# Reading an antibody interface, one mutation at a time

The target is the protein with UniProt accession Q10081: MSNLEFVYKYFNSLDVKELYDIYLLRTNVFVVEQKCAYPEVDEIDLKCGHLMLRNANGKLVAYARLIPEQQQTVRIGRVVVDPDERKNGYGRKLMLQALETSKQEFSSSKTFVLSSQEYAQPLYRSVGFKKCSDAYLEDGIPHVEMRLEL

The starting binder is an antibody Fv: VH: EVQLLESGGGLVQPGGSLRLSCAASGFTFSSYAMSWVRQAPGKGLEWVSLISGSGDSTYYADSVKGRFTISRDNSKNTLYLQMNSLRAEDTAVYYCARTEDTGYTNYHMDVWGQGTTVTVSS VL: QAVLTQPASLSASPGASASLTCTLRSGINVGTYRIYWYQQKPGSPPQYLLRYKSDSDKQQGSGVPSRFSGSKDASANAGILLISGLQSEDEADYYCMIYYNFAWVFGGGTKLTVL

In silico complex, binder last:
């Protein structure tokens, strides 16, 4: 019943408050909560799309970045839901919108890929992704590649 | 000045075939996706098919999939539509249209030809 | 159910404004899509007018007067073409279009009469 709003912008169209909100959310979850010793901000951010989910109060409650790759492929990365907003189904809503937005913004896109931690695989399977690799370590944490073909 | 000139329309019986051509001039043909759009008499616009600038990607409306084949010859600046197994409902004016091939956001059919008429009738 | 629905006709007076709607099928959120608008006069091919996704993602077609503009009504799940300061030459058929599911889908068109 809340008035949820998806906002998508390519990097150069982000305003400074949007960029602040994105990095605050990503840093709080990936760096602080998950303790990933990664450079969280990277050059991919300059060359990709940024998908934001805001609630009726304007709070950024979920985020993903959409990275065009070769051969009609889009990588969905930095998938995150605000810790205080979990269990509202925002992860699934975000992923469905990421797929629809990718088809609009990268018109030839037919393949979608992501790197999933173990706990997140059920979410990605619920929107049609399938595991397509053995487990590998990313920043010391097991991940698998997952893929959805249209 | 950008120009698109369609040809190859005509009268054909159901089950027959026609090949439409669109001669392009005044722009770098290989840099643009190209579309076919049709309009049945007294009806609205219906997108038929699109081909990318390189020719590597093709798209078809469900109503023509399997019967029509879009192609292009970038050395001749010419777009083609091979129409097979024609039906009465394929009767229309067929327009050739230039479409921007950015791969990202700017899809509009900014230049249209005058059209060529296809009539499918017994 | 049609992907895009437009009213068949609309009438408005010279100098007034006309608001042409393009409603997306339930389950397709208008906010995600760029809405493209085309004008077609009798005996002529269509001509591109503009596209609108948001105020930061829109484009006016070359030579198209600023009295043509796009917007959206999210509560109606619709794209809007606004034509202000109507002139007799604005009498035409107007089509909306979106890219949806690997297809370029047109609405059924609206015949605008200026009288």
């Amino acid at each position: 019943m809340s008035n949820l709003e998806f906002v998508y912008k390519y990097f150069n169209s982000l305003d400074v408050k949007e960029l602040y909100d994105i990095y605050l959310l990503r840093t709080n979850v990936f760096v602080v909560e998950q303790k990933c010793a990664y450079p969280e901000v990277d050059e991919i951010d300059l060359k990709c799309g940024h998908l934001m989910l805001r609630n009726a109060n304007g709070k950024l409650v979920a985020y993903a970045r959409l990275i065009p790759e070769q051969q009609q492929t889009v990588r969905i990365g930095r998938v995150v839901v605000d810790p205080d907003e979990r269990k509202n189904g925002y992860g699934r809503k975000l992923m469905l919108q990421a797929l629809e937005t990718s088809k609009q913004e990268f018109s030839s896109s037919k393949t979608f890929v992501l790197s999933s931690q173990e706990y997140a695989q059920p979410l990605y399977r619920s929107v049609g992704f399938k595991k397509c690799s053995d487990a590998y370590l990313e920043d010391g944490i097991p991940h698998v590649e997952m893929r959805l073909e249209l | 000045e950008v120009q698109l000139l369609e040809s190859g329309g005509g009268l054909v019986q159901p089950g027959g075939s026609l090949r439409l051509s669109c001669a392009a001039s005044g722009f770098t043909f290989s840099s643009y996706a190209m579309s076919w759009v049709r309009q049945a008499p007294g009806k609205g616009l219906e997108w038929v098919s699109l081909i990318s600038g390189s020719g590597d990607s093709t798209y078809y409306a469900d109503s023509v999939k399997g019967r029509f084949t879009i192609s292009r010859d970038n050395s001749k600046n010419t777009l083609y539509l091979q129409m097979n197994s024609l039906r009465a409902e394929d009767t229309a004016v067929y327009y050739c249209a230039r479409t921007e091939d950015t791969g990202y956001t700017n899809y509009h059919m900014d230049v249209w030809g005058q059209g060529t008429t296809v009539t499918v009738s017994s | 159910q049609a992907v895009l629905t437009q009213p068949a006709s609309l009438s408005a007076s010279p100098g007034a404004s006309a608001s042409l709607t393009c409603t997306l099928r339930s389950g397709i959120n208008v906010g995600t899509y760029r809405i493209y608008w085309y004008q077609q006069k009798p005996g002529s091919p269509p001509q591109y007018l503009l596209r609108y996704k948001s105020d930061s993602d829109k484009q006016q077609g070359s030579g198209v007067p600023s009295r043509f503009s796009g917007s959206k009504d999210a509560s109606a799940n619709a794209g809007i073409l606004l034509i202000s300061g109507l002139q007799s030459e604005d009498e035409a058929d107007y089509y909306c279009m979106i890219y949806y599911n690997f297809a370029w889908v047109f609405g059924g068109g609206t015949k605008l009469t200026v009288l």

The target site spans a helical stretch from Q97 to E105, the loop from F106 to K110, and neighbours including Q72 and L150. Binder residues are marked HC (heavy chain) or LC (light chain), and unmarked residues belong to the target. Numbering runs sequentially along each chain rather than following an antibody scheme. All structures and outcomes here are computed, not measured.

## 1. LC F102Q

Would LC F102Q be predicted to bind the target any differently from the starting design?

Result: No, essentially no differently. In CDR-L3, the phenylalanine rests against S109, K110 and L150, whereas glutamine only grazes L150. HC Y107 also loses contact with S107, but new hydrogen bonds link HC T105 to S107 and HC N106 to Q104, which may offset the losses. The start remains the running best.

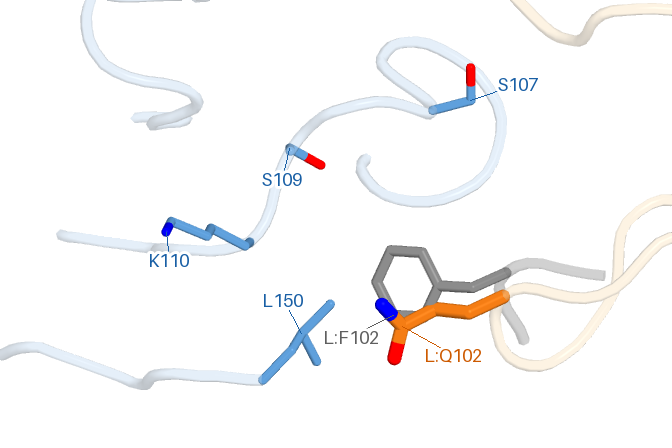
LC F102Q is shown with the old side chain in gray, the new one in orange, and target S107, S109, K110 and L150 in blue. These views use one predicted model apiece and draw its polar contacts as dashes; some don't hold up in repeat predictions, and the text doesn't count them.

## 2. LC Y100N

In which direction does LC Y100N push predicted binding?

Result: Nowhere; it stays about level. Tyrosine and asparagine both merely brush Q104, so this CDR-L3 ring probably contributes little. The CDR-H3 backbone gains hydrogen bonds to E105, F106 and S107, while HC Y107 leaves S107 and LC F102 leaves S109. The mutation is not kept.

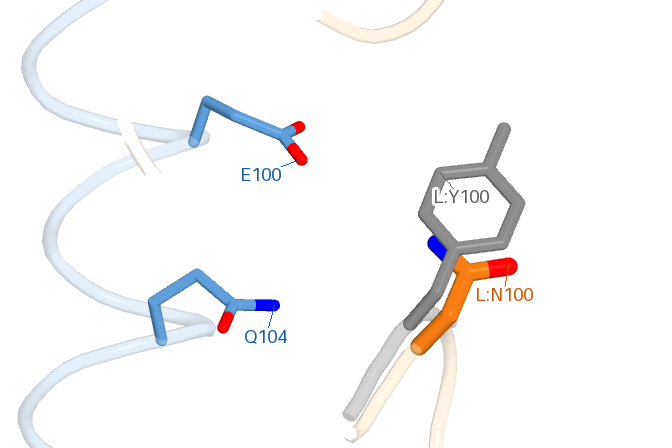
LC Y100N is shown with target E100 and Q104.

## 3. LC F102H

Does LC F102H tend to improve or spoil modelled binding?

Result: It tends to spoil it. Phenylalanine lies against S109, K110 and L150, but the smaller, more polar histidine cannot be placed reliably. Lost packing alone is an incomplete explanation, since glutamine is tolerated here. The running best stands.

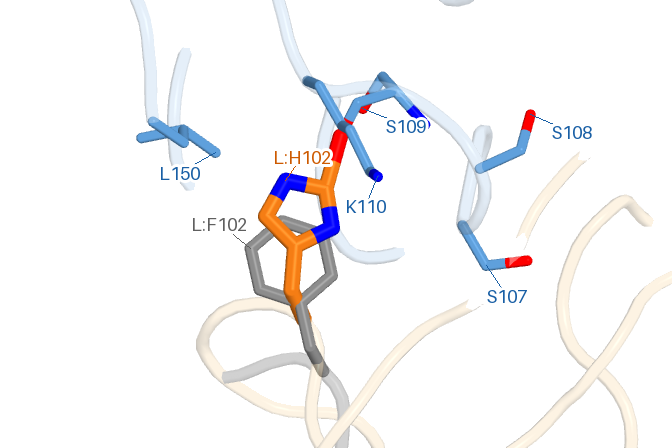
LC F102H is shown with target S107 through K110 and L150.

## 4. LC F102Y

What is the predicted binding outcome of LC F102Y?

Result: An improvement. Tyrosine keeps the ring against K110 and L150, adds packing against K103, and trades packing on S109 for a hydrogen bond to its backbone. The likely advantage is that a ring suits leucine and the hydrocarbon stems of lysines, while a hydroxyl suits exposed loop backbone. This mutant becomes the running best.

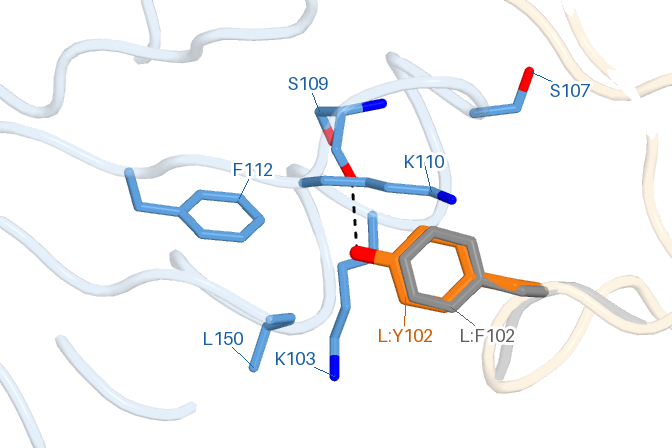
LC F102Y is shown with target K103, S107, S109, K110, F112 and L150.

## 5. HC Y59N

Would HC Y59N likely compromise the binder's hold on the target?

Result: Unlikely; the predicted hold stays about the same. This CDR-H2 tyrosine only skims S107 and S108, and asparagine makes no lasting contact, so there seems little to lose. Elsewhere, the HC T105 backbone gains a hydrogen bond to S107, while HC Y107 stops packing against S107 and LC T32 against E100. The tyrosine stays.

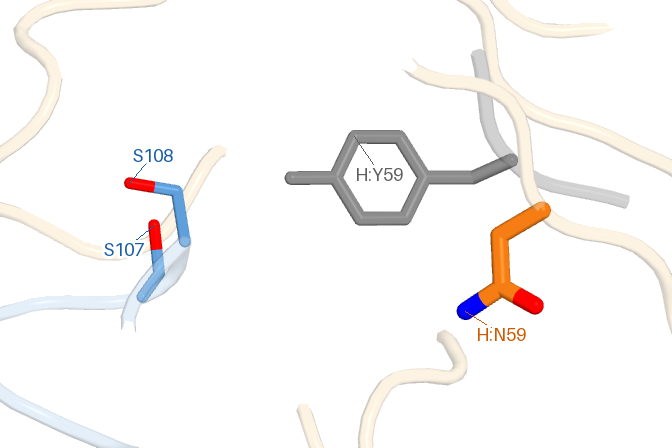
HC Y59N is shown with target S107 and S108.

## 6. LC Y33A

Would the LC Y33A mutant be expected to bind any differently from the running best?

Result: Yes, it is predicted to bind far more weakly. This CDR-L1 tyrosine hydrogen-bonds to E100 and leans against Q104, one helical turn along. Alanine has neither the hydroxyl nor the reach, and its placement is uncertain. The tyrosine probably helps seat the binder on the helix, and it is retained.

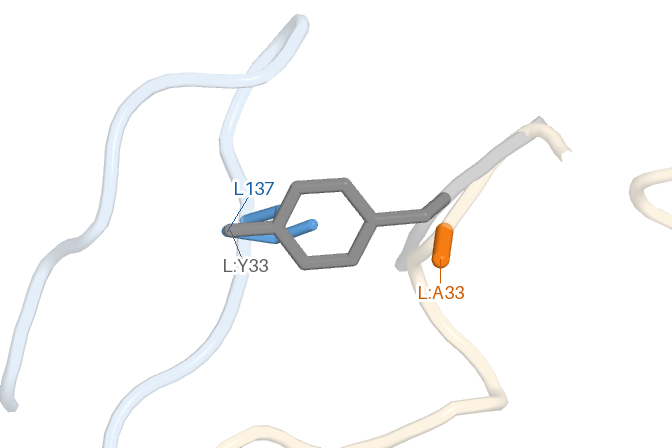
LC Y33A is shown with target L137, with the old binder superimposed on the new pose.

## 7. HC N106Y

Which way does HC N106Y move computed binding?

Result: Upward. In CDR-H3, asparagine has no stable target contact, whereas tyrosine lies against S107 and S108 and hydrogen-bonds to S107 through its own backbone. A broad ring plausibly covers these small serines well.

Neighbouring changes may contribute too. HC Y59 meets K110, HC Y104 pairs backbones with S108, and HC T105 hydrogen-bonds to the E105 backbone, although HC Y107 stops packing against S107 and LC Y33 against Q104. The mutation joins LC F102Y in the running best.

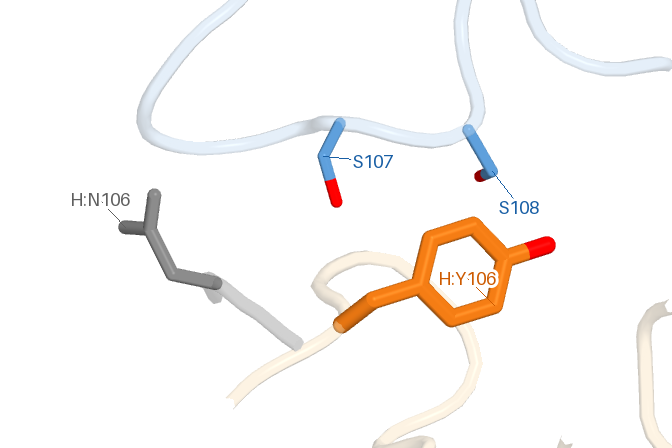
HC N106Y is shown with target S107 and S108, with the old binder superimposed on the new pose.

## 8. LC K53A

Is LC K53A predicted to improve or spoil binding?

Result: It is predicted to spoil it severely. This CDR-L2 lysine forms a salt bridge with E105, which alanine cannot make, and the mutant's placement is unreliable. Because the acidic LC D57 also sits near E105, removing a positive charge may expose repulsion as well as remove attraction. The lysine stays.

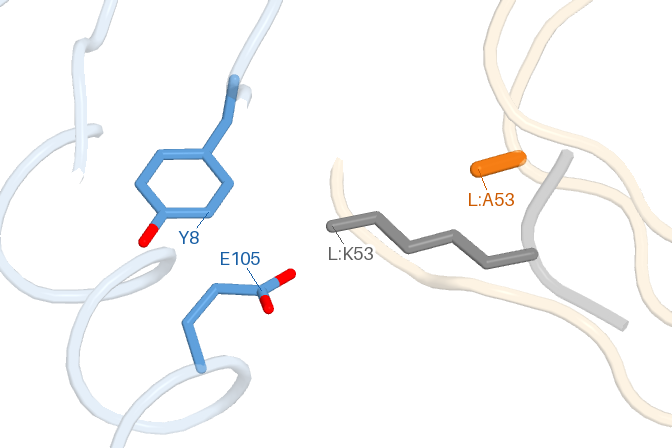
LC K53A is shown with target Y8 and E105.

## 9. LC T32S

What does LC T32S do to modelled binding?

Result: A large reduction. In CDR-L1, threonine hydrogen-bonds to Q97 and nestles against E100. Serine keeps the hydroxyl but lacks the methyl group, which may supply packing and orient that hydrogen bond. This remains a guess, since the mutant's contacts cannot be trusted. The running best is unchanged.

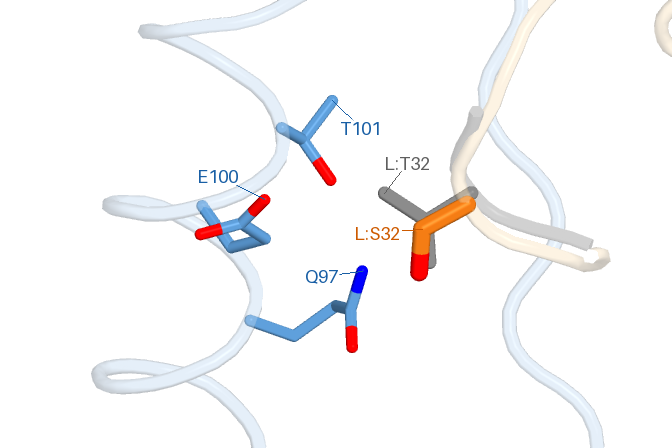
LC T32S is shown with target Q97, E100 and T101.

## 10. LC R34N

Is LC R34N likely to compromise the hold on the target?

Result: Yes, the predicted hold is far weaker. This CDR-L1 arginine, like LC K53, forms a salt bridge with E105. Asparagine is short and neutral, and finds no dependable position in the model. Both positive side chains appear to matter, and the arginine is kept.

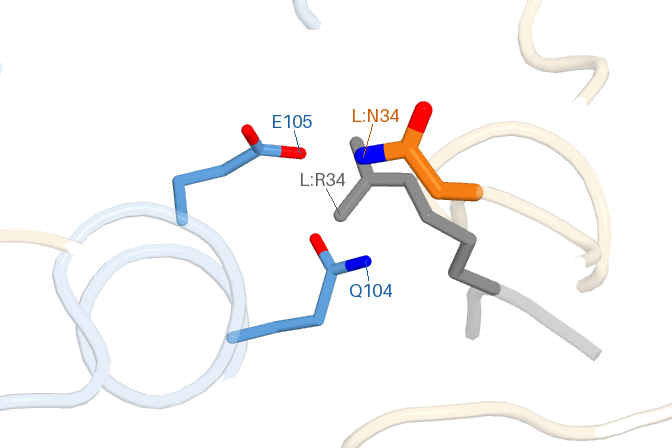
LC R34N is shown with target Q104 and E105.

## 11. LC Y99W

Can the LC Y99W mutant out-bind the running best in the predictions?

Result: Yes, by a wide margin. Like tyrosine, tryptophan at this CDR-L3 position presses against S107, hydrogen-bonds to the S107 backbone, and uses its own backbone to bond with Q104. HC Y59 shifts from K110 to S108, while HC Y104 and HC Y106 lose their S108 contacts.

The larger indole ring may fit the junction of helix and loop more snugly, but the contacts alone do not explain so large a gain. This mutant becomes the running best.

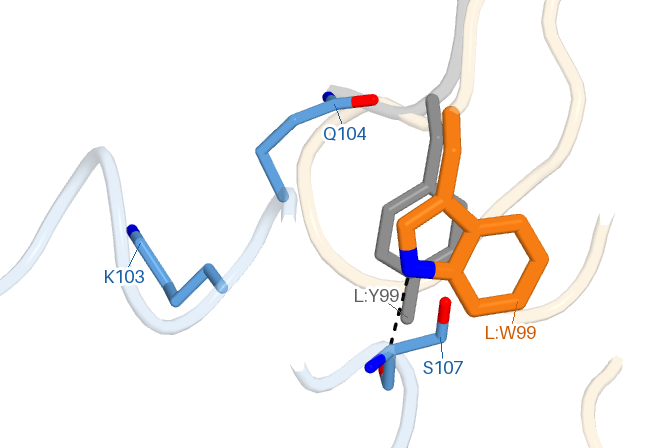
LC Y99W is shown with target K103, Q104 and S107.

## 12. LC N29Y

Would LC N29Y leave predicted binding any different from that of the running best?

Result: Yes, weaker. Neither residue at this CDR-L1 position touches the target consistently, and the only contact change is added packing of HC Y106 against S108. That does not explain the decline, though a bulky ring might disturb the loop carrying LC T32, LC Y33 and LC R34. The mutation is dropped.

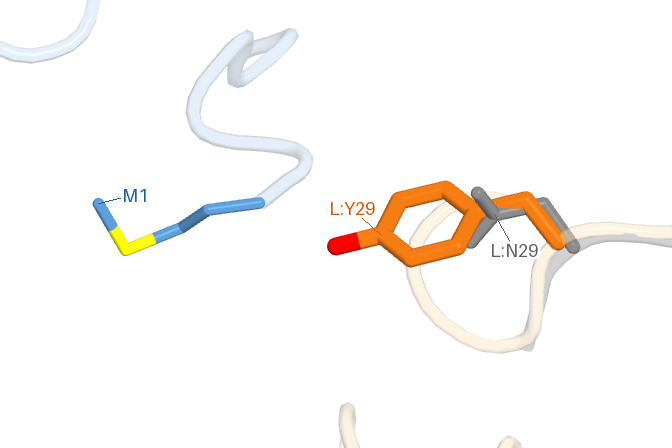
LC N29Y is shown with target M1.

## 13. LC Y102I

In which direction is LC Y102I expected to push binding?

Result: Downward. Tyrosine contacts K103, S109, K110 and L150 and hydrogen-bonds to the S109 backbone, while isoleucine reaches only L150. LC W99 also loses its bond to S107, HC Y104 leaves F106, and HC Y59 moves from S108 to K110. New backbone hydrogen bonds from HC G103 and HC Y104 to S108 apparently fail to compensate. The tyrosine stays.

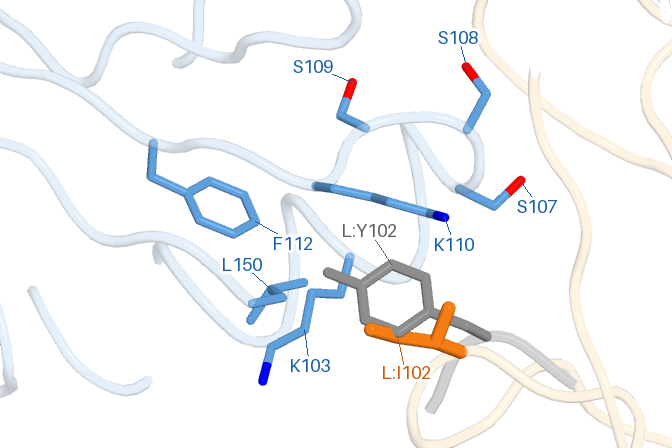
LC Y102I is shown with target K103, S107 through K110, F112 and L150.

## 14. HC T105Q

Does HC T105Q tend to help or harm computed binding?

Result: It seems to do neither. In CDR-H3, threonine hydrogen-bonds to the E105 backbone, while the longer glutamine bonds to the Q104 backbone and lies against E105, probably an even exchange. HC Y59 moves from S108 to K110, HC Y106 meets S108, and LC W99 gains a bond to the K103 backbone, without a clear net benefit. The running best stands.

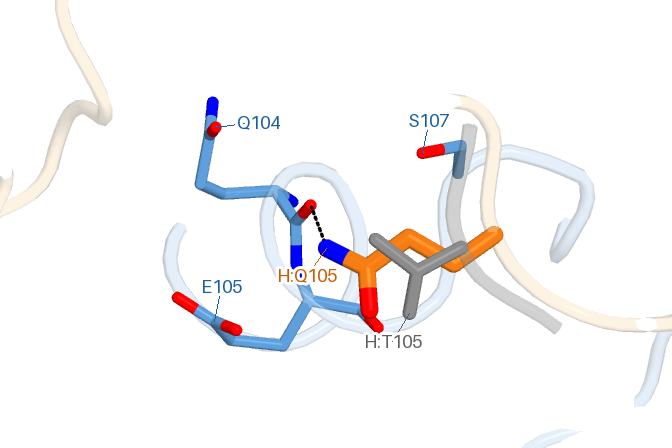
HC T105Q is shown with target Q104, E105 and S107.

## What this target wants

The overall best carries HC N106Y, LC Y99W and LC F102Y, and is predicted to bind far better than the start, with a confidently modelled interface.

Its sequence is: VH: EVQLLESGGGLVQPGGSLRLSCAASGFTFSSYAMSWVRQAPGKGLEWVSLISGSGDSTYYADSVKGRFTISRDNSKNTLYLQMNSLRAEDTAVYYCARTEDTGYTYYHMDVWGQGTTVTVSS VL: QAVLTQPASLSASPGASASLTCTLRSGINVGTYRIYWYQQKPGSPPQYLLRYKSDSDKQQGSGVPSRFSGSKDASANAGILLISGLQSEDEADYYCMIWYNYAWVFGGGTKLTVL

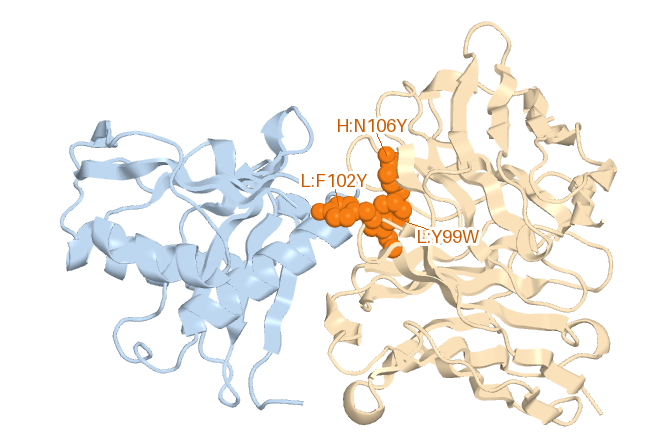
The whole complex is shown with the target in pale blue, the binder in pale orange, and side chains that differ from the start as orange spheres.

Along the target helix, the predictions favor specific polar partners: threonine at LC 32 for Q97 and E100, tyrosine at LC 33 for E100, and the positive charges of both LC R34 and LC K53 for E105.

Along the target loop, they favor large aromatic side chains: tryptophan at LC 99 and tyrosine at HC 106 against S107, and tyrosine at LC 102 to reach K103, K110, L150 and the S109 backbone. HC 59, HC 105 and LC 100 each tolerate the one replacement tried.

The predictions argue against trimming LC T32 or LC Y33, neutralizing either positive partner of E105, placing histidine or isoleucine at LC 102, or adding tyrosine at LC 29, where the ring finds no steady partner.